# Mutations in a minibinder designed against a DUF5776 domain

The target was the DUF5776 domain-containing protein from Rummeliibacillus sp. TYF005.

Target sequence: MNRRNAEKRLFDTPVKKSTSKDSPQVGTNTYYTTNPGKVKLLASCNLYTSVEFNDKTKSGLSYPKGTVFTVNGIKKSKNGVPRLIVSNGKFVLTANKEYVKKV

Starting binder sequence: SGETFEEVLEKFIKLNPGAKKIIRQALKKAGDSPEEQVELFALVMETNVETAIAAIEEEDDDLSEEEKEEKKKLLKEYAEKLVELFKEEVQ

Predicted structure:
Amino acid sequence: MNRRNAEKRLFDTPVKKSTSKDSPQVGTNTYYTTNPGKVKLLASCNLYTSVEFNDKTKSGLSYPKGTVFTVNGIKKSKNGVPRLIVSNGKFVLTANKEYVKKV
Amino acid sequence: SGETFEEVLEKFIKLNPGAKKIIRQALKKAGDSPEEQVELFALVMETNVETAIAAIEEEDDDLSEEEKEEKKKLLKEYAEKLVELFKEEVQ
């Protein structure tokens, strides 16, 4: 009566290409995970004072699409989300490729 | 003596038009103290110089290396002057 809950089978979902909405949460392609050097904004983005993005860590500064940042490094939030360190270490920017593009 | 804050700001924005809105946001922020206002403004200007320099290096325009270096130099000088003038204004 031993059930392994089939957790491996849940990870092996058929989201390859025939499913109408494939949105795998696995994501080396969702975020930059190594320092891209420079990025250009694809949309207006907030700068944060911490790798933890919330209302308390918002800097109050929002930079427009097309802005170019030099990336000083990458750090992860406590949930493992990569973040770009910018402005000589003073601010933090999203690493999400929907919002920033390596240039 | 010398140039006013507004005169230097106009020169900086001419070299970096994308910073106009962000500088306005920084100037409107009610600070808890003059020191905190100056600290925020200095960080904003440092960030704006960094982004402008990165854009100069990324752009494929007709500027010579000497012209790019002069533009970078002026951006840094105007930003420093703006922070200095802002300190005087909030005192």

All structures and binding outcomes described here were computed, and none was measured experimentally.

## Design 1: V44Y

Against the starting baseline, V44Y was predicted to bind far more weakly. Binder V44, in helix 3, had rested against target L61, whereas the tyrosine variant could not be placed reliably. The ring may have been too bulky for this site.

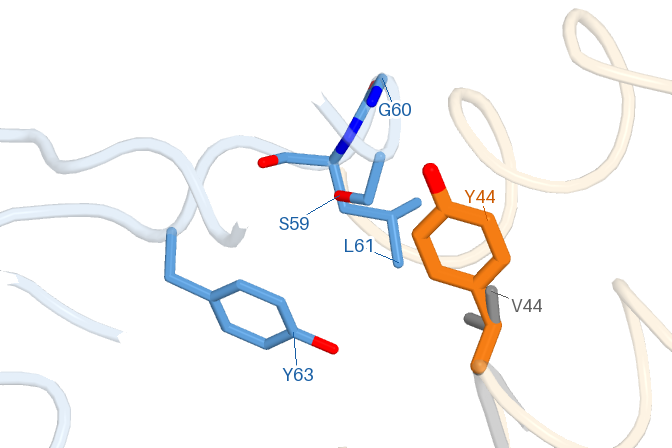
V44Y overlaid on the earlier pose near target L61 and Y63, with the old side chain gray, the new one orange and target residues blue. Only one of the repeated predictions is pictured each time, with dashes for its possible hydrogen bonds; only those that persist from model to model count as bonds in the text.

## Design 2: T47I

For the T47I variant, predicted affinity declined. Binder T47, in helix 3, had contacted target Y63 and S87 and hydrogen-bonded to the latter. Isoleucine keeps threonine's branching but lacks its hydroxyl, perhaps forfeiting that bond without a compensating fit. No dependable binding mode emerged to confirm this.

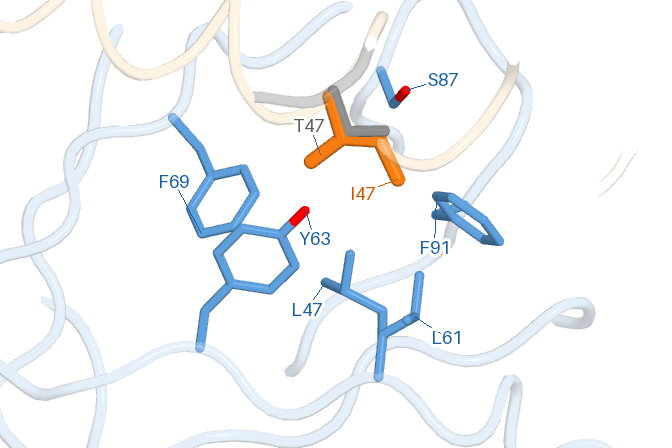
T47I overlaid on the earlier pose near target Y63, F69 and S87.

## Design 3: L43W/A54D

By the model's reckoning, L43W/A54D bound more strongly and became the baseline. In helix 3, L43 had lain against target K90 and F91, while W43 reached target L47, F69, V86, S87 and F91. D54 kept alanine's contact with target V68 and added a salt bridge to target K40.

Elsewhere, binder K29 met target L61, binder E46 lost its hydrogen bond to target N88, and binder T47 left target Y63. Both broader hydrophobic burial and charge pairing may have helped.

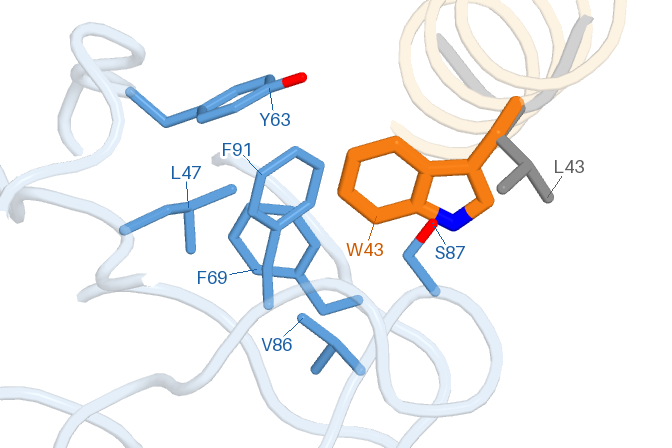
L43W near target L47, F69, V86 and F91, with the old binder overlaid on the new pose.

## Design 4: E50S

After E50S, the modelled interface was less stable. Binder E50, in helix 3, had covered target V68 and formed a salt bridge with target K38. Serine only grazed V68 and was probably too small to replace either interaction, although binder I22 gained contact with target P64.

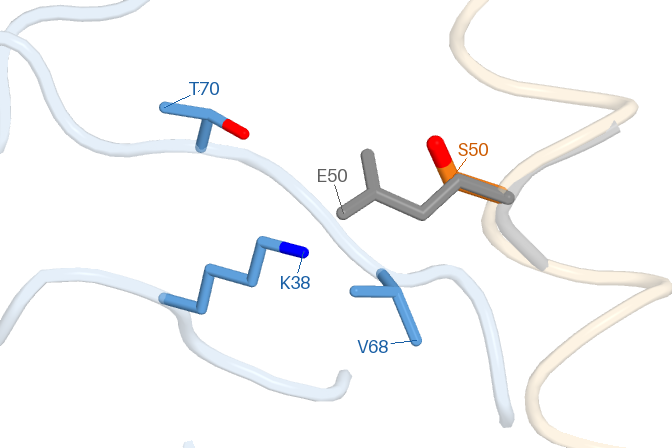
E50S beside target K38, V68 and T70.

## Design 5: D54L

D54L seemed to hurt predicted binding. Leucine retained contact with target V68 and reached target V103, and binder E50 gained a hydrogen bond to target T70. However, the salt bridge to target K40 disappeared, suggesting that charge mattered more here than added hydrophobic surface.

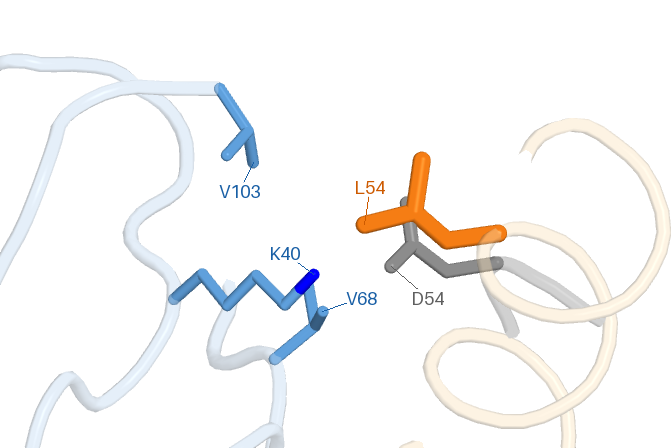
D54L beside target K40, V68 and V103.

## Design 6: V44Y

Against the L43W/A54D baseline, V44Y was predicted to bind far more weakly. Binder V44 now only brushed target Y63, yet tyrosine again left the binding mode unresolved. Sparse contact apparently did not mean room for a ring.

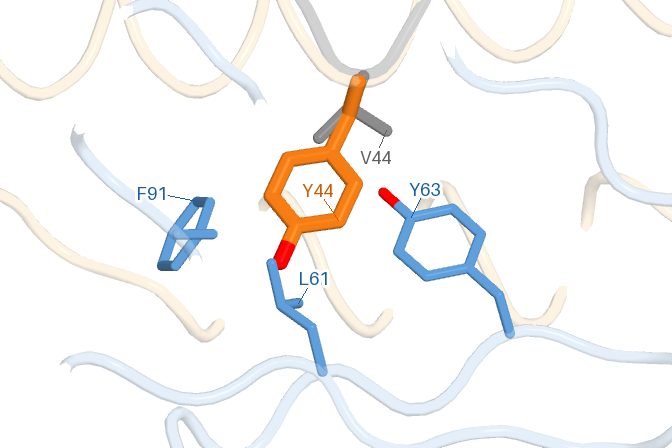
V44Y overlaid on the earlier pose near target L61, Y63 and F91.

## Design 7: L40Q

For the L40Q variant, computed affinity fell sharply. Binder L40, in helix 3, had leaned on target F91, and no reliable complex emerged with glutamine. A polar amide probably suited this aromatic surface poorly.

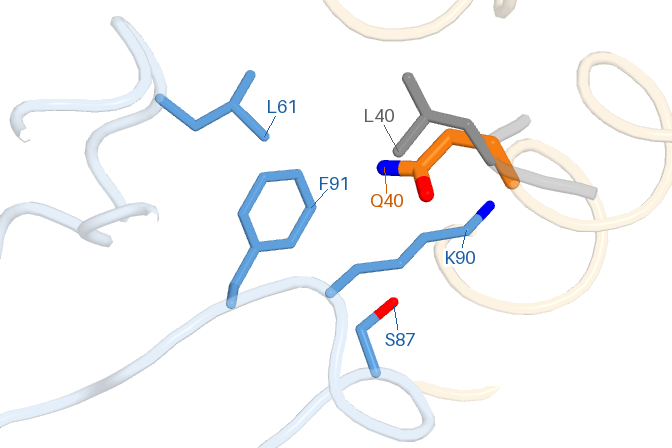
L40Q near target L61, K90 and F91.

## Design 8: K29E/T51N

The model rated K29E/T51N a much weaker binder than the baseline. Binder K29, in a loop, had touched target L61 and hydrogen-bonded to the target S59 backbone. Binder T51, in helix 3, had touched target T67 and hydrogen-bonded to the target V68 backbone. The variant's placement was uncertain, and either the charge reversal or the altered hydrogen-bond geometry could have been responsible.

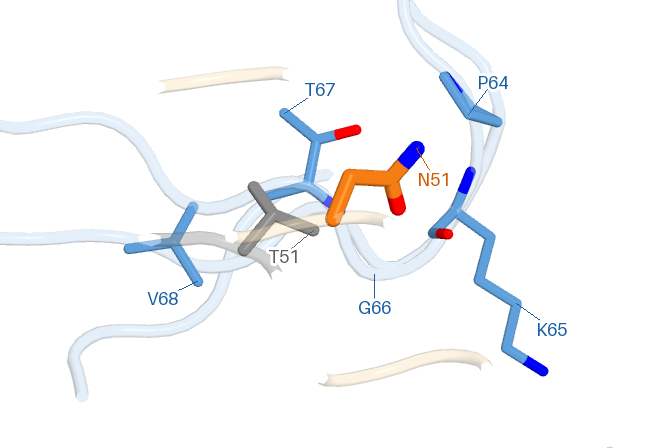
T51N near target G66, T67 and V68.

## Design 9: Q25G

After Q25G, the interface was predicted to be less stable. Binder Q25, in helix 2, had hydrogen-bonded to the target S62 backbone, whereas glycine only skimmed target L61. The bond from binder K29 to target S59 also vanished. Glycine may additionally have loosened the helix.

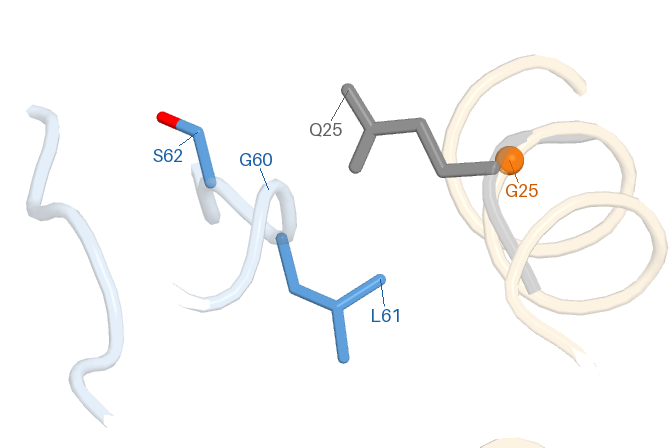
Q25G beside target G60, L61 and S62.

## Design 10: Q25I/E58S

Q25I/E58S appeared roughly neutral for predicted binding, and the baseline was retained. I25 lost the bond to target S62 and made slight contact with target L61. In helix 3, S58 reduced a salt bridge with target K40 to a glancing contact. Neither interaction seemed essential, perhaps because isoleucine preserved the helix better than glycine and binder D54 could still pair with K40.

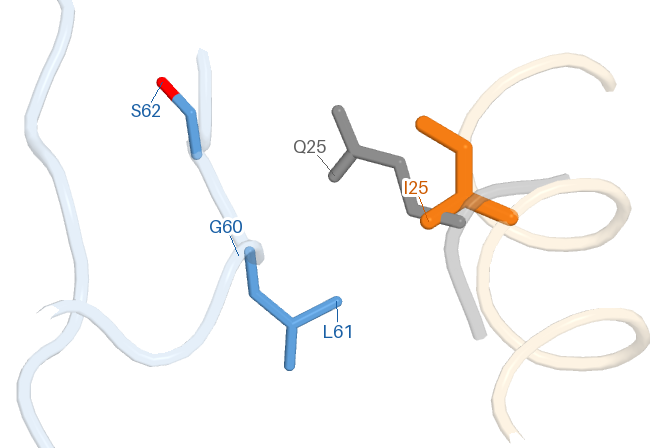
Q25I beside target G60, L61 and S62.

## Design 11: Q25I/E50Q

Relative to the baseline, Q25I/E50Q was predicted to be far weaker, with no trustworthy binding mode. The mutations removed the side chain bonded to target S62 and the charge paired with target K38. The earlier tolerance of Q25I cast suspicion on E50Q, although that mutation was not tested alone.

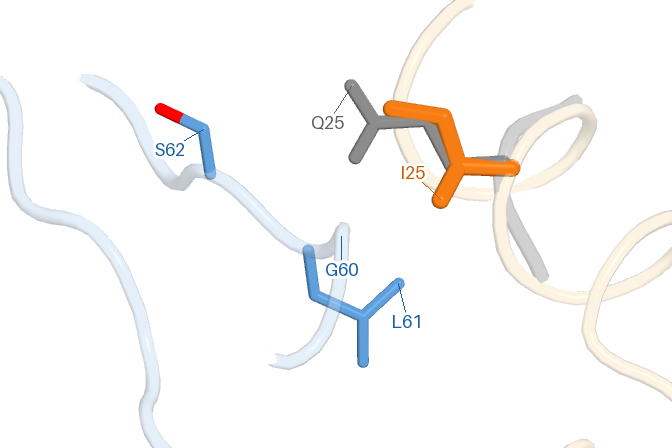
Q25I overlaid on the earlier pose near target L61 and S62.

## Design 12: K29M

For the K29M variant, predicted affinity improved, making it the baseline. Methionine gave up the hydrogen bond to target S59 but stayed against target L61. Its flexible, uncharged chain plausibly covered that leucine without the cost of partly burying a charge.

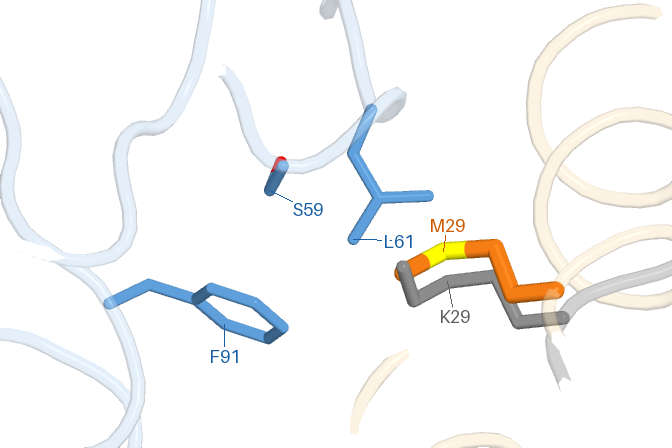
K29M beside target S59, L61 and F91.

## Design 13: M29F

By the model's estimate, M29F bound more weakly than the baseline. Phenylalanine also contacted target L61, and binder I22 gained contact with target P64, so the contacts did not explain the decline. The rigid ring may have fitted less closely.

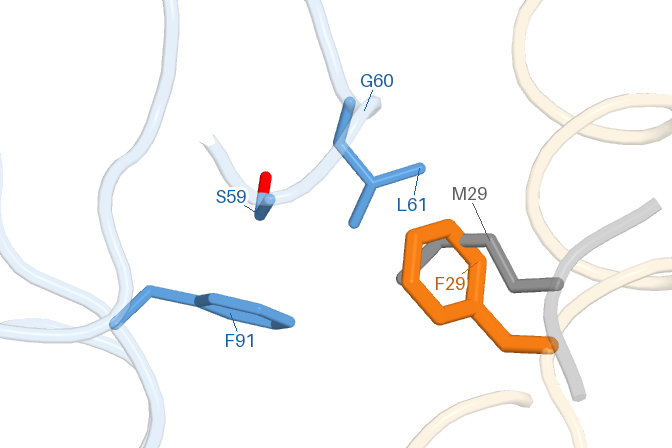
M29F beside target L61 and F91.

## Design 14: T47M

After T47M, the modelled interface was more stable, and the mutation was kept. Binder T47 had by now contacted only target F69, whereas methionine spanned target Y63, T67 and F69. Its unbranched chain probably offered reach that isoleucine lacked, although T47I was tested on an earlier baseline.

Target K90 gained a salt bridge with binder E36 and contact with binder L40. Meanwhile, binder Q25 lost its bond to target S62, and binder W43 left target V86.

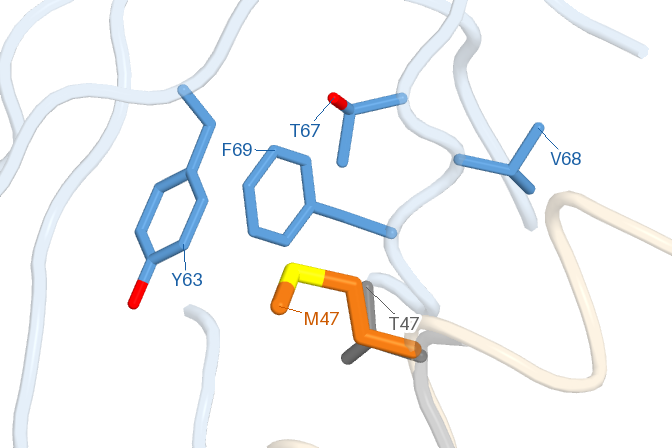
T47M near target Y63, T67 and F69, with the old binder overlaid on the new pose.

## Design 15: E46F/E58L

E46F/E58L appeared to hurt predicted binding severely, leaving no credible pose. In helix 3, E46 had scarcely reached target T70, while E58 had paired with target K40. Since E58S had been tolerated alongside Q25I, the lost salt bridge seemed an insufficient explanation. Hydrophobic bulk at either polar site may have contributed.

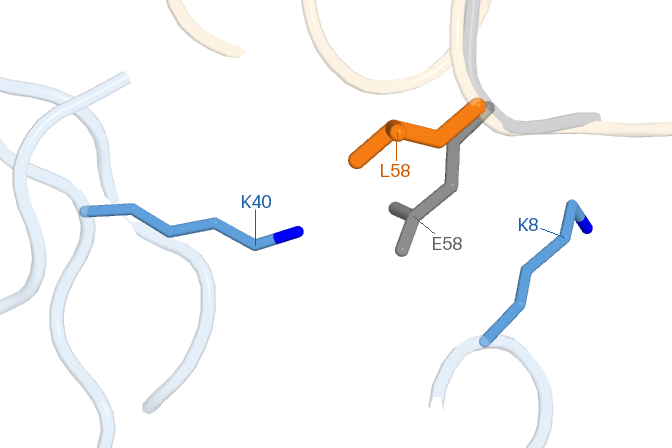
E58L overlaid on the earlier pose near target K8 and K40.

## Design 16: V44N/N48V/E50V

Against the baseline, V44N/N48V/E50V was predicted to be stronger and was adopted. In helix 3, N44 turned a marginal contact with target Y63 into a hydrogen bond, while position 48 had no persistent target contact before or after. V50 lost the salt bridge to target K38 but, unlike serine, still covered target V68.

Binder Q25 regained its bond to target S62, and binder W43 returned to target V86. No single mutation could be credited.

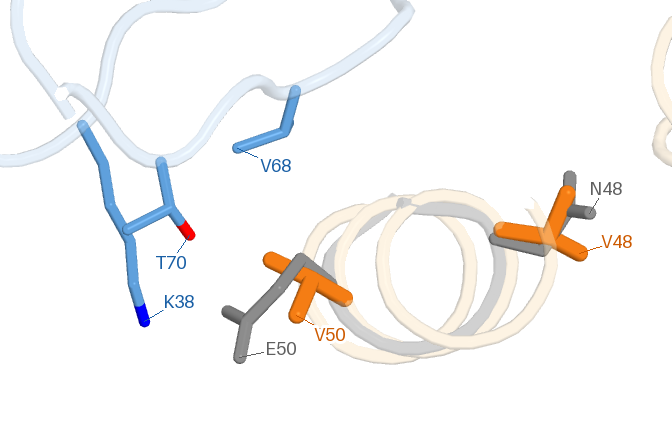
E50V and N48V, shown with target K38, V68 and T70.

## Final design and target preferences

The best design overall was design 16, carrying K29M/L43W/V44N/T47M/N48V/E50V/A54D. It was predicted to bind far better than the starting binder, through a confidently modelled interface.

Final binder sequence: SGETFEEVLEKFIKLNPGAKKIIRQALKMAGDSPEEQVELFAWNMEMVVVTAIDAIEEEDDDLSEEEKEEKKKLLKEYAEKLVELFKEEVQ

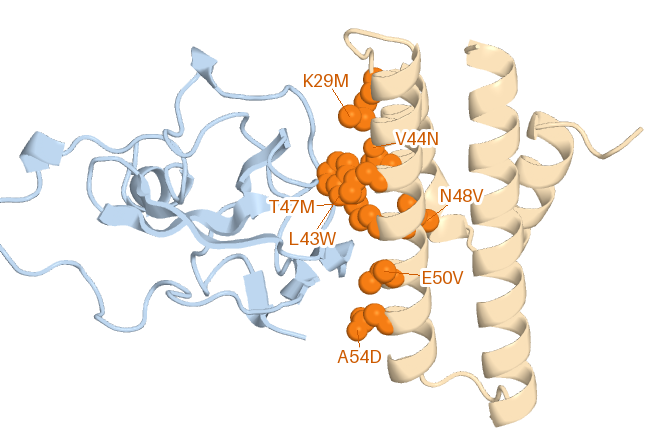
The final complex, with the target pale blue, the binder pale orange and side chains differing from the start as orange spheres.

The predictions favored a hydrophobic center, largely supplied by binder helix 3. Tryptophan at binder position 43 covered target L47, F69, V86 and F91, and leucine at 40 adjoined target F91. Flexible methionines suited binder positions 29 and 47, against target L61 and Y63 respectively. Position 50 appeared to need a side chain able to cover target V68.

Around this center, the models favored an acid at binder position 54 facing target K40, with a seemingly more dispensable one at 58. Binder E36 paired with target K90, while binder Q25, N44 and T51 hydrogen-bonded to target S62, Y63 and V68 respectively.

The predictions disfavored aromatic rings at binder positions 29 and 44, glycine at 25, glutamine at 40, isoleucine at 47, serine at 50 and leucine at 54. Added hydrophobicity appeared useful only where its shape fitted and no important charge pair was sacrificed.